The starting design is a 66-residue minibinder set against an OmpA/MotB family protein from Clostridioides difficile.

Target sequence: MDKNDKSNLEQDLKDKVNNSNLQNSVTVKDDSRGILLELDDSILFDSGISELKVDSKATLNKVYDMIKMMKNKIVIEGHTDNVPVKSSTHESNWDLSSSRAVSVVRYFVEEKGMDPRLFSATGCGEYQPLVSNETAKGRAENRRVNILITID

Starting binder: MENELTLDFDELKDYGKAIPATFKADGKDFYFVGVMDKNKRLHLFPIPDDAELDDDILEKYVEKVQ

Structure prediction before any mutation:
Amino acid sequence: MDKNDKSNLEQDLKDKVNNSNLQNSVTVKDDSRGILLELDDSILFDSGISELKVDSKATLNKVYDMIKMMKNKIVIEGHTDNVPVKSSTHESNWDLSSSRAVSVVRYFVEEKGMDPRLFSATGCGEYQPLVSNETAKGRAENRRVNILITID
Amino acid sequence: MENELTLDFDELKDYGKAIPATFKADGKDFYFVGVMDKNKRLHLFPIPDDAELDDDILEKYVEKVQ
Repeated sequence: MDKNDKSNLEQDLKDKVNNSNLQNSVTVKDDSRGILLELDDSILFDSGISELKVDSKATLNKVYDMIKMMKNKIVIEGHTDNVPVKSSTHESNWDLSSSRAVSVVRYFVEEKGMDPRLFSATGCGEYQPLVSNETAKGRAENRRVNILITID
Repeated sequence: MENELTLDFDELKDYGKAIPATFKADGKDFYFVGVMDKNKRLHLFPIPDDAELDDDILEKYVEKVQ
């Protein structure tokens, strides 16, 4: 796939985000691996929880409509801030972020019928911060879920 | 309903290992291979319930993250 195809796909996805009124929930970014759809974790999950919020399904349905015809490999990445998880079910930020990523994969595969061979999940824990964890604003920015549409 | 990911995180401390993982949700089990990369990312690849995971197959998953 050449640079023109990547640029066209990126612009198409930005247009779809705008047309679906997702611009305050989903950020489209260029990534060396492909095109990244970035979501705040609070859109998808309650604090310390890896089960999808009922309200998140409306957002994920719109994302599904954007990606459903694609044959690209899709990586779902979970990210946390550096605050230790306080949950009896999740013992670490790796566990939490991985479980969250798996929950999103399951939604697309089981609820929407997408091919599981297109997907993988990645738990990044707290170890891939976008910004410093020293402020509350920085920690909020680090708490995110990425939907990476890979481009060879 | 509580979701639960089960895998041996102690085995994943060493870069380049692939280990089985089970995710439990809604009374069902879902199976993955987990691989830790050099940047402390845990990669989880879905596998069929009846997948055979010998050392050769697990090494192929390690290669996917290198």

The binder's third strand pairs with a target strand, its Leu42 and Leu44 making backbone hydrogen bonds to target Gly123 and Ala121. Alongside, binder Phe9, Met36 and Lys40 gather around target Trp94. Binder Phe23, Phe30 and Phe32 cover the helix bearing target Val102 and Arg106, and binder Asp26 forms a salt bridge with that arginine. All structures and outcomes here come from prediction, not from experiment.

## Trial 1

Problem: What does F23Y+F30M do to the starting binder?

Solution: Predicted binding is about the same, so the start remains the running best. Binder Tyr23 hydrogen-bonds to target Ser103, while binder Asn3 loses its bonds to that serine and target Ser50. Binder Met30 keeps target Arg106 and trades Glu110 for Val109. Gains and losses may cancel.

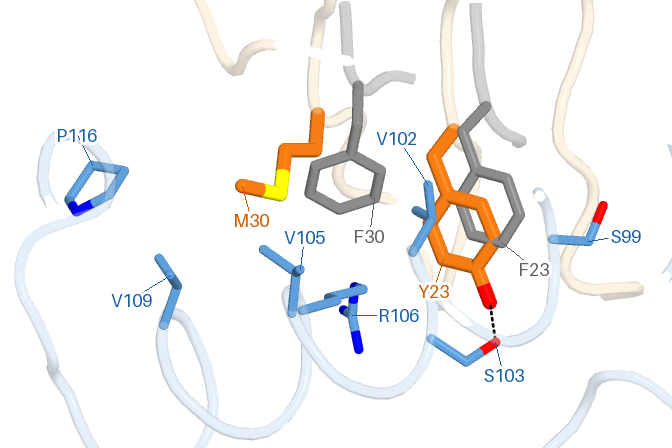
F23Y+F30M near target Ser103, Arg106 and Val109, with old side chains gray, new ones orange and target residues blue. Dashes in these pictures mark polar contacts in a single prediction; some don't hold up in repeat predictions, and the text doesn't count them.

## Trial 2

Problem: How does D26P+M36L+F45L fare?

Solution: The model finds binding far less likely. Binder Asp26, Met36 and Phe45 had met target Arg106, Trp94 and Ser120, respectively. Proline cannot keep the salt bridge, but the variant has no reliable placement, so the cause stays open.

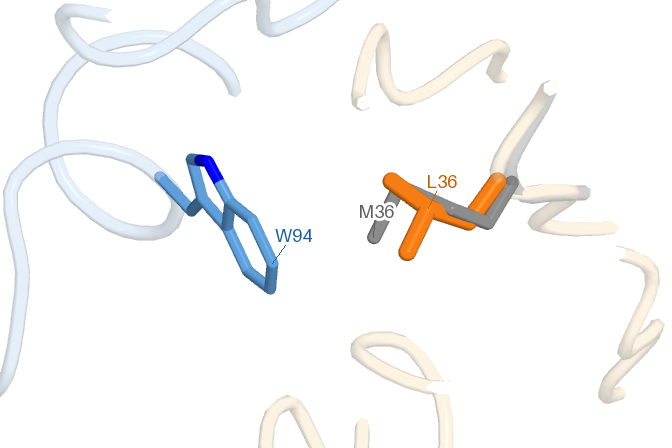
M36L beside target Trp94.

## Trial 3

Problem: What follows from D26F+H43E?

Solution: Binding becomes much less likely, by the model, which cannot settle on a complex. Binder position 26 loses the charge that paired with target Arg106, and an acid replaces binder His43, which only grazed target Ala121 and Thr122. Either edit could be responsible.

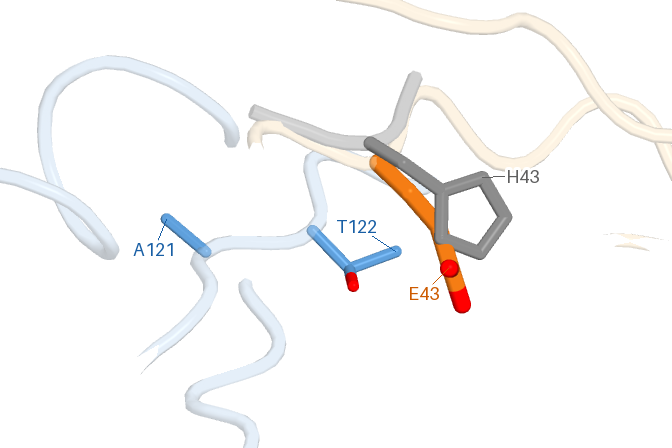
H43E beside target Ala121 and Thr122.

## Trial 4

Problem: Does M1R+F32I+L44F help or hurt?

Solution: It is predicted less likely to bind. Binder Met1 hardly reached target Glu51, whereas binder Phe32 and Leu44 lay against target Val102 and Ala121. Reshaping those hydrophobic contacts may spoil the fit, though the new arrangement is too uncertain to tell.

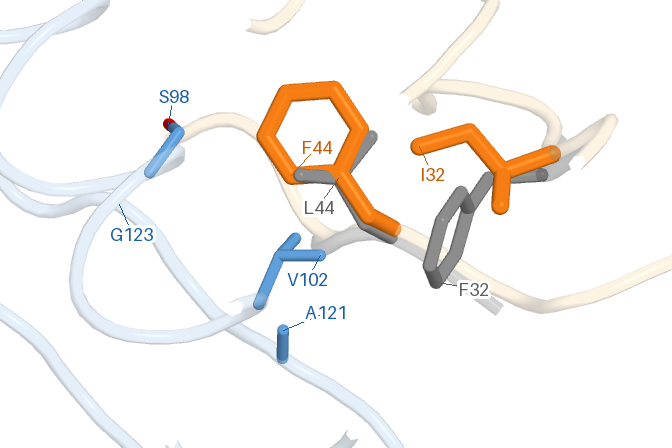
L44F+F32I overlaid on the earlier pose, near target Val102 and Ala121.

## Trial 5

Problem: What is the effect of F9W+M36A?

Solution: This design is more likely to bind, by the model, and becomes the running best. Binder Trp9 keeps target Trp94 and also reaches Asp95. Binder Ala36 still touches that tryptophan, which gains binder Leu42 as a neighbor and loses its packing with binder Lys40. A larger ring and a smaller side chain may fit well together here, but neither edit is isolated.

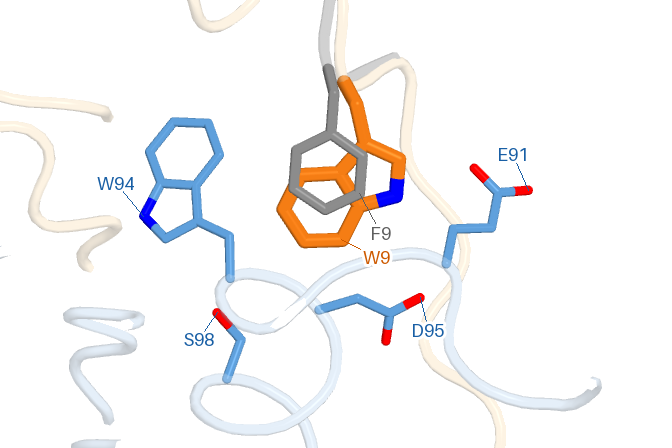
F9W near target Trp94 and Asp95.

## Trial 6

Problem: What happens with F30M alone?

Solution: The modelled chance of binding rises, and the edit is kept. Binder Met30 again exchanges target Glu110 for Val109 while holding Arg106, and binder Leu5 takes over from Phe23 against target Ser99. Flexible, nonpolar methionine plausibly suits the valine. In trial 1, F23Y or the different background may have masked this benefit.

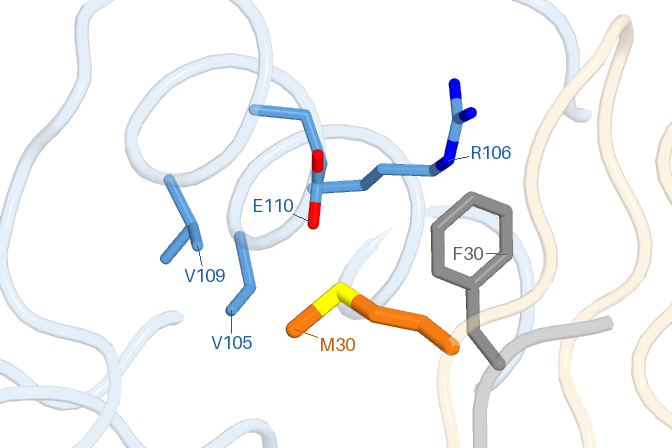
F30M near target Arg106, Val109 and Glu110.

## Trial 7

Problem: How does N3G+L44I compare with the running best?

Solution: It is far less likely to bind, and the model cannot place it with confidence. Binder Asn3 had contacted target Glu51, and binder Leu44 had paired with target Ala121. Glycine may loosen the loop, or isoleucine's branching near the backbone may fit poorly at the strand junction.

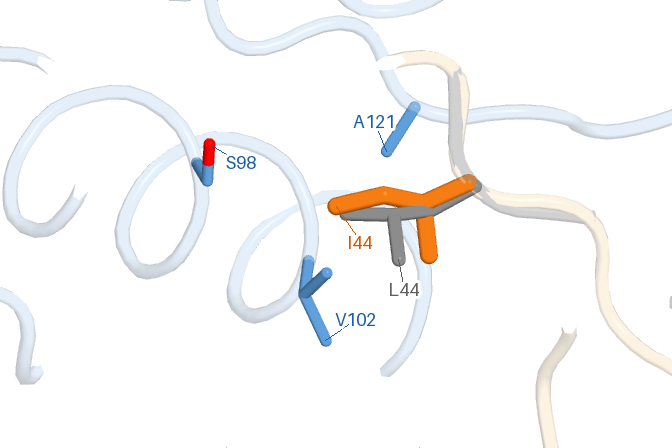
L44I near target Ser98, Val102 and Ala121.

## Trial 8

Problem: Where does D26Q+K40R+R41Y lead?

Solution: The predicted likelihood of binding falls sharply. Binder Gln26 gains a backbone hydrogen bond with target Arg106, binder Arg40 bonds to target Tyr127, and binder Tyr41 leans on that same ring. Binder Asn39 loses its bond to target Gln128, but the contacts do not explain so large a drop.

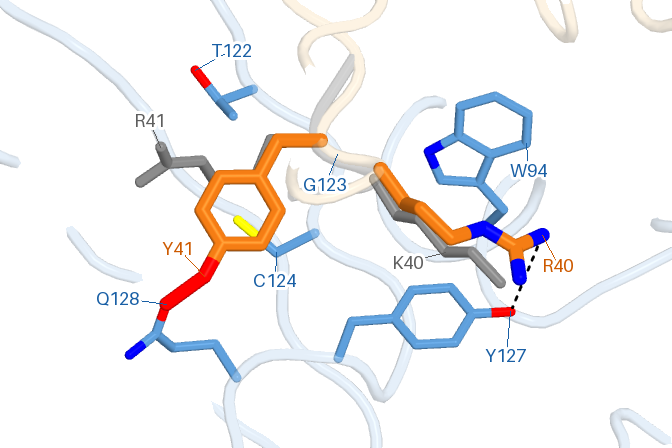
R41Y+K40R near target Trp94, Tyr127 and Gln128.

## Trial 9

Problem: What comes of D29T+G34A?

Solution: The model rates binding more likely, and both edits carry forward. Neither position, in the binder's second strand, has a lasting target contact before or after. Threonine and alanine generally suit strands better than aspartate and glycine, so a steadier fold is one possible reason.

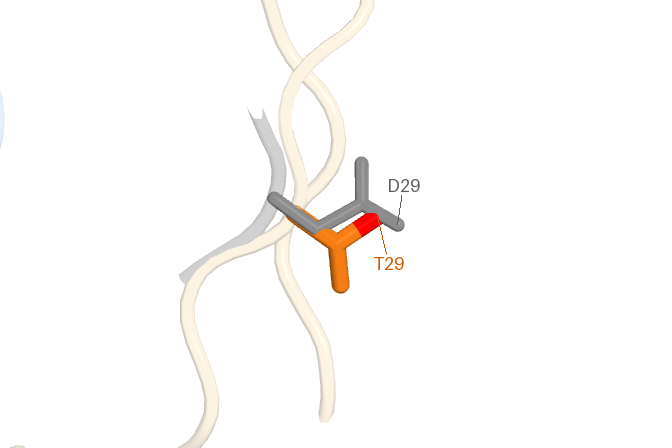
D29T, with no target residue near enough to draw.

## Trial 10

Problem: How does the design respond to E4V+A36F+N39E?

Solution: It becomes less likely to bind, by the model. Binder Val4 finds no steady partner, and binder Glu39 preserves the backbone bond to target Gln128. Binder Phe36 touches target Trp94, which regains packing with binder Lys40 and loses binder Leu42. This reverses the shift of trial 5, suggesting crowding by the added ring.

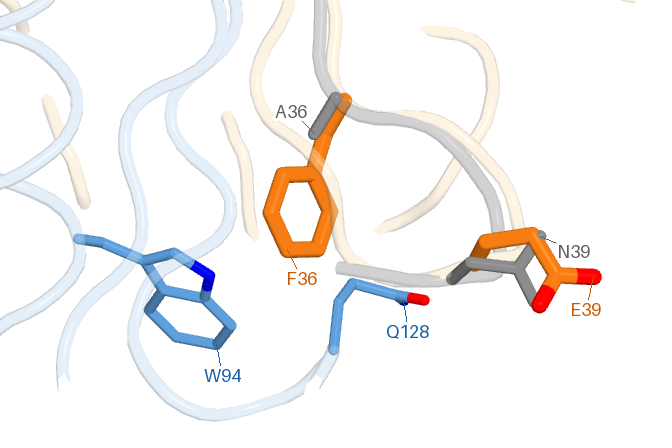
N39E+A36F near target Trp94 and Gln128.

## Trial 11

Problem: What does N3T+L42E bring?

Solution: Binding is predicted to be much less likely. Binder Thr3 adds a hydrogen bond to target Ser50, and binder Glu42 adds one to target Ser98 while keeping the strand pairing. Burying a charge beside target Trp94 may cost more than those bonds repay.

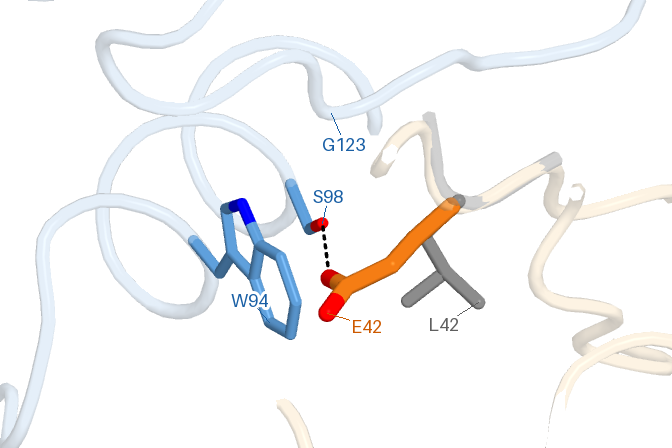
L42E among target Trp94, Ser98 and Gly123.

## Trial 12

Problem: What does the single edit W9L do?

Solution: It makes binding less likely in the model. Binder Leu9 still meets target Trp94 but no longer reaches Asp95, and a new bond from binder His43 to target Thr122 does not compensate. A broad ring seems to cover this patch better.

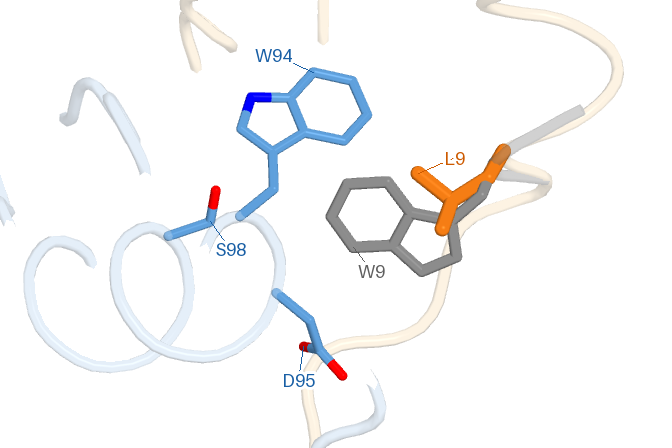
W9L near target Trp94 and Asp95.

## Trial 13

Problem: How does N3R+L5W+R41I turn out?

Solution: By the model, it is far less likely to bind. Binder Arg3 and Trp5 hydrogen-bond to target Ser50 and Ser99, and binder Ile41 retains the arginine's neighbors. However, target Arg106 loses its salt bridge with binder Asp26, and target Ser103 loses binder Phe23. The bulky tryptophan, now reaching target Val102, may shift the binder on the helix.

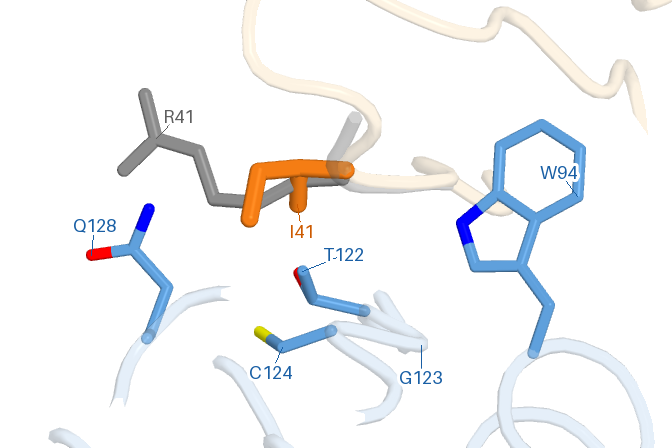
R41I near target Thr122, Cys124 and Gln128.

## Trial 14

Problem: What results from M1D+E2D+K64L?

Solution: Predicted binding grows more likely, giving a new running best. Where binder Met1 only brushed target Glu51, Asp1 nestles against target Ile49, Ser50 and Thr89 and hydrogen-bonds with Ser50, Glu51 and His90. This anchoring may outweigh binder position 2 losing its bond to target Thr89 and both new acids lying near target Glu51. Binder position 64 stays off the interface.

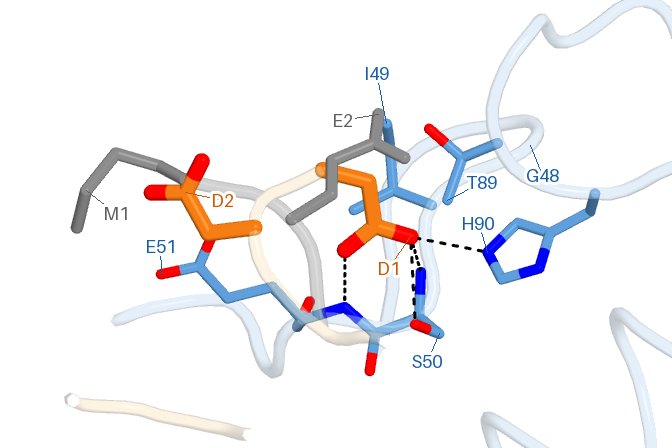
M1D+E2D near target Ser50, Glu51, Thr89 and His90, with the old binder overlaid on the new pose.

## Trial 15

Problem: How does W9Y fare?

Solution: The model sees essentially no change in the chance of binding, so binder Trp9 stays. Tyrosine covers target Trp94 and Asp95 too, and its added hydrogen bond to the aspartate brings no clear benefit. Together with W9L, this points to a preference for a large aromatic side chain.

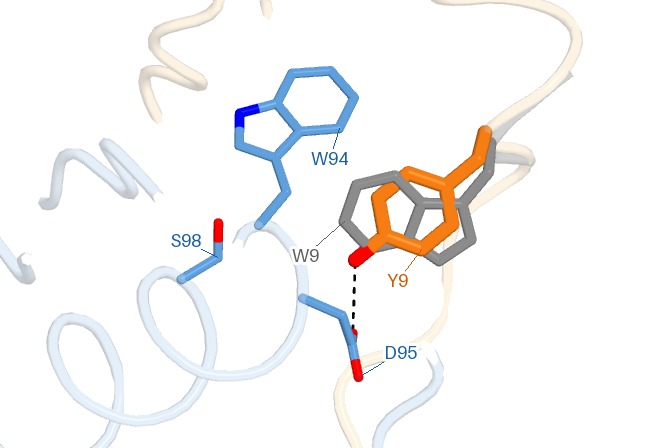
W9Y near target Trp94 and Asp95.

## Trial 16

Problem: What is the effect of E4V+L12V+Y15G?

Solution: The variant is more likely to bind, by the model, and becomes the running best. Binder Val4 now rests against target Thr89 and His90, unlike in trial 10. Binder Asn3 and Leu5 gain backbone bonds with target Ser50 and Ser99, as binder Asp1 gives up part of its hold. Binder position 12 still only skims target Trp94, and position 15 makes no steady contact. A reseated N-terminal loop may explain the gain, though no single edit can be credited.

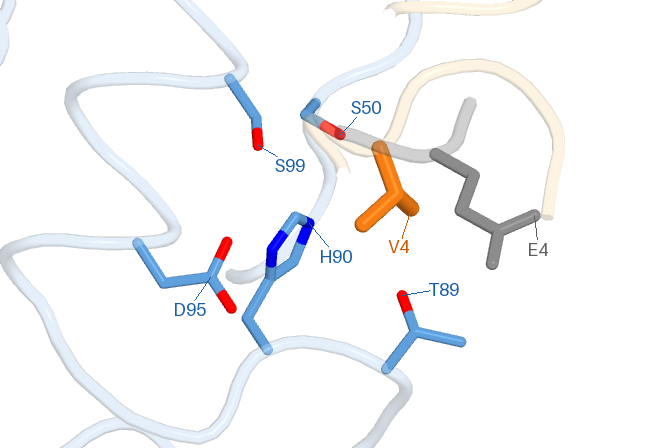
E4V near target Thr89 and His90.

## Trial 17

Problem: What happens with F32K+R41K?

Solution: Binding is far less likely in the prediction, which yields no trustworthy complex. Binder Phe32 had covered target Val102, and binder Arg41 had stretched along target Thr122, Cys124 and Gln128. A charge facing the nonpolar valine is a plausible cause, but losing the arginine may also matter.

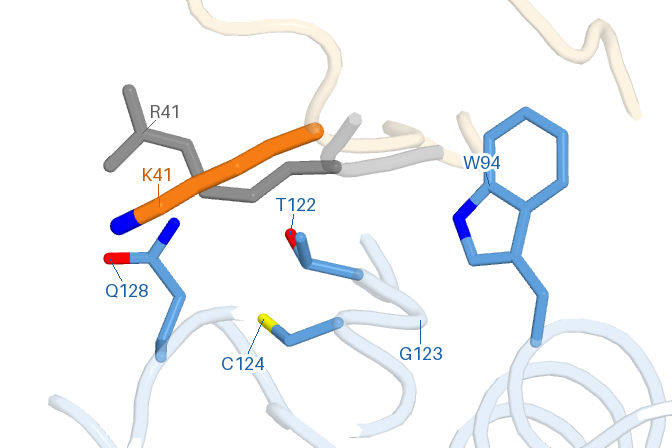
R41K overlaid on the earlier pose, near target Thr122, Cys124 and Gln128.

## What the predictions favor

The best design overall comes from trial 16 and is far more likely to bind than the start, by the model. It carries M1D+E2D+E4V+F9W+L12V+Y15G+D29T+F30M+G34A+M36A+K64L.

Final binder: DDNVLTLDWDEVKDGGKAIPATFKADGKTMYFVAVADKNKRLHLFPIPDDAELDDDILEKYVELVQ

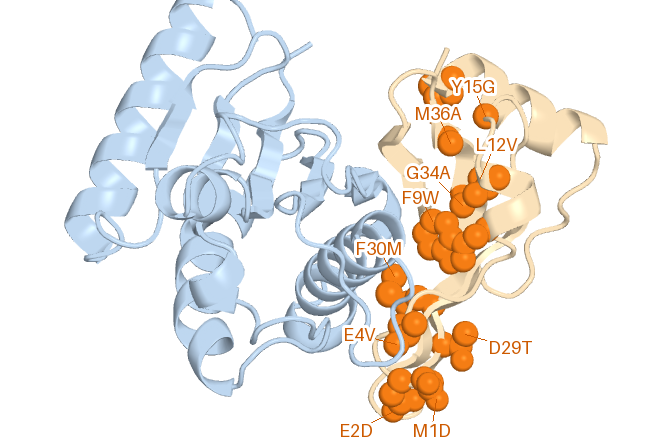
The final complex, with the target pale blue, the binder pale orange and side chains changed from the start as orange spheres.

The predictions favor a binder strand paired with target Ala121 and Gly123, with leucines at binder positions 42 and 44 and arginine at 41. Every variant replacing one of these does worse, although always alongside other edits. Target Trp94 and Asp95 suit a large aromatic, tryptophan or tyrosine, at binder position 9, perhaps helped by a small residue at 36.

Along the target helix from Val102 to Val109, the favored binder surface is hydrophobic: Phe23, Phe32 and Met30, the last supported by a single edit. At its rim, binder Asp26 pairs with target Arg106. The binder's N-terminal loop appears to benefit from lying against target Ser50, Thr89 and His90, and strand-friendly residues away from the interface may help too.

The predictions argue against leucine at binder position 9 and, more tentatively, against charges at 32 or 42, bulk at 5 or 36, and replacing Asn3 or Asp26. Extra hydrogen bonds are a poor guide by themselves, since several variants gain them and are still predicted far less likely to bind.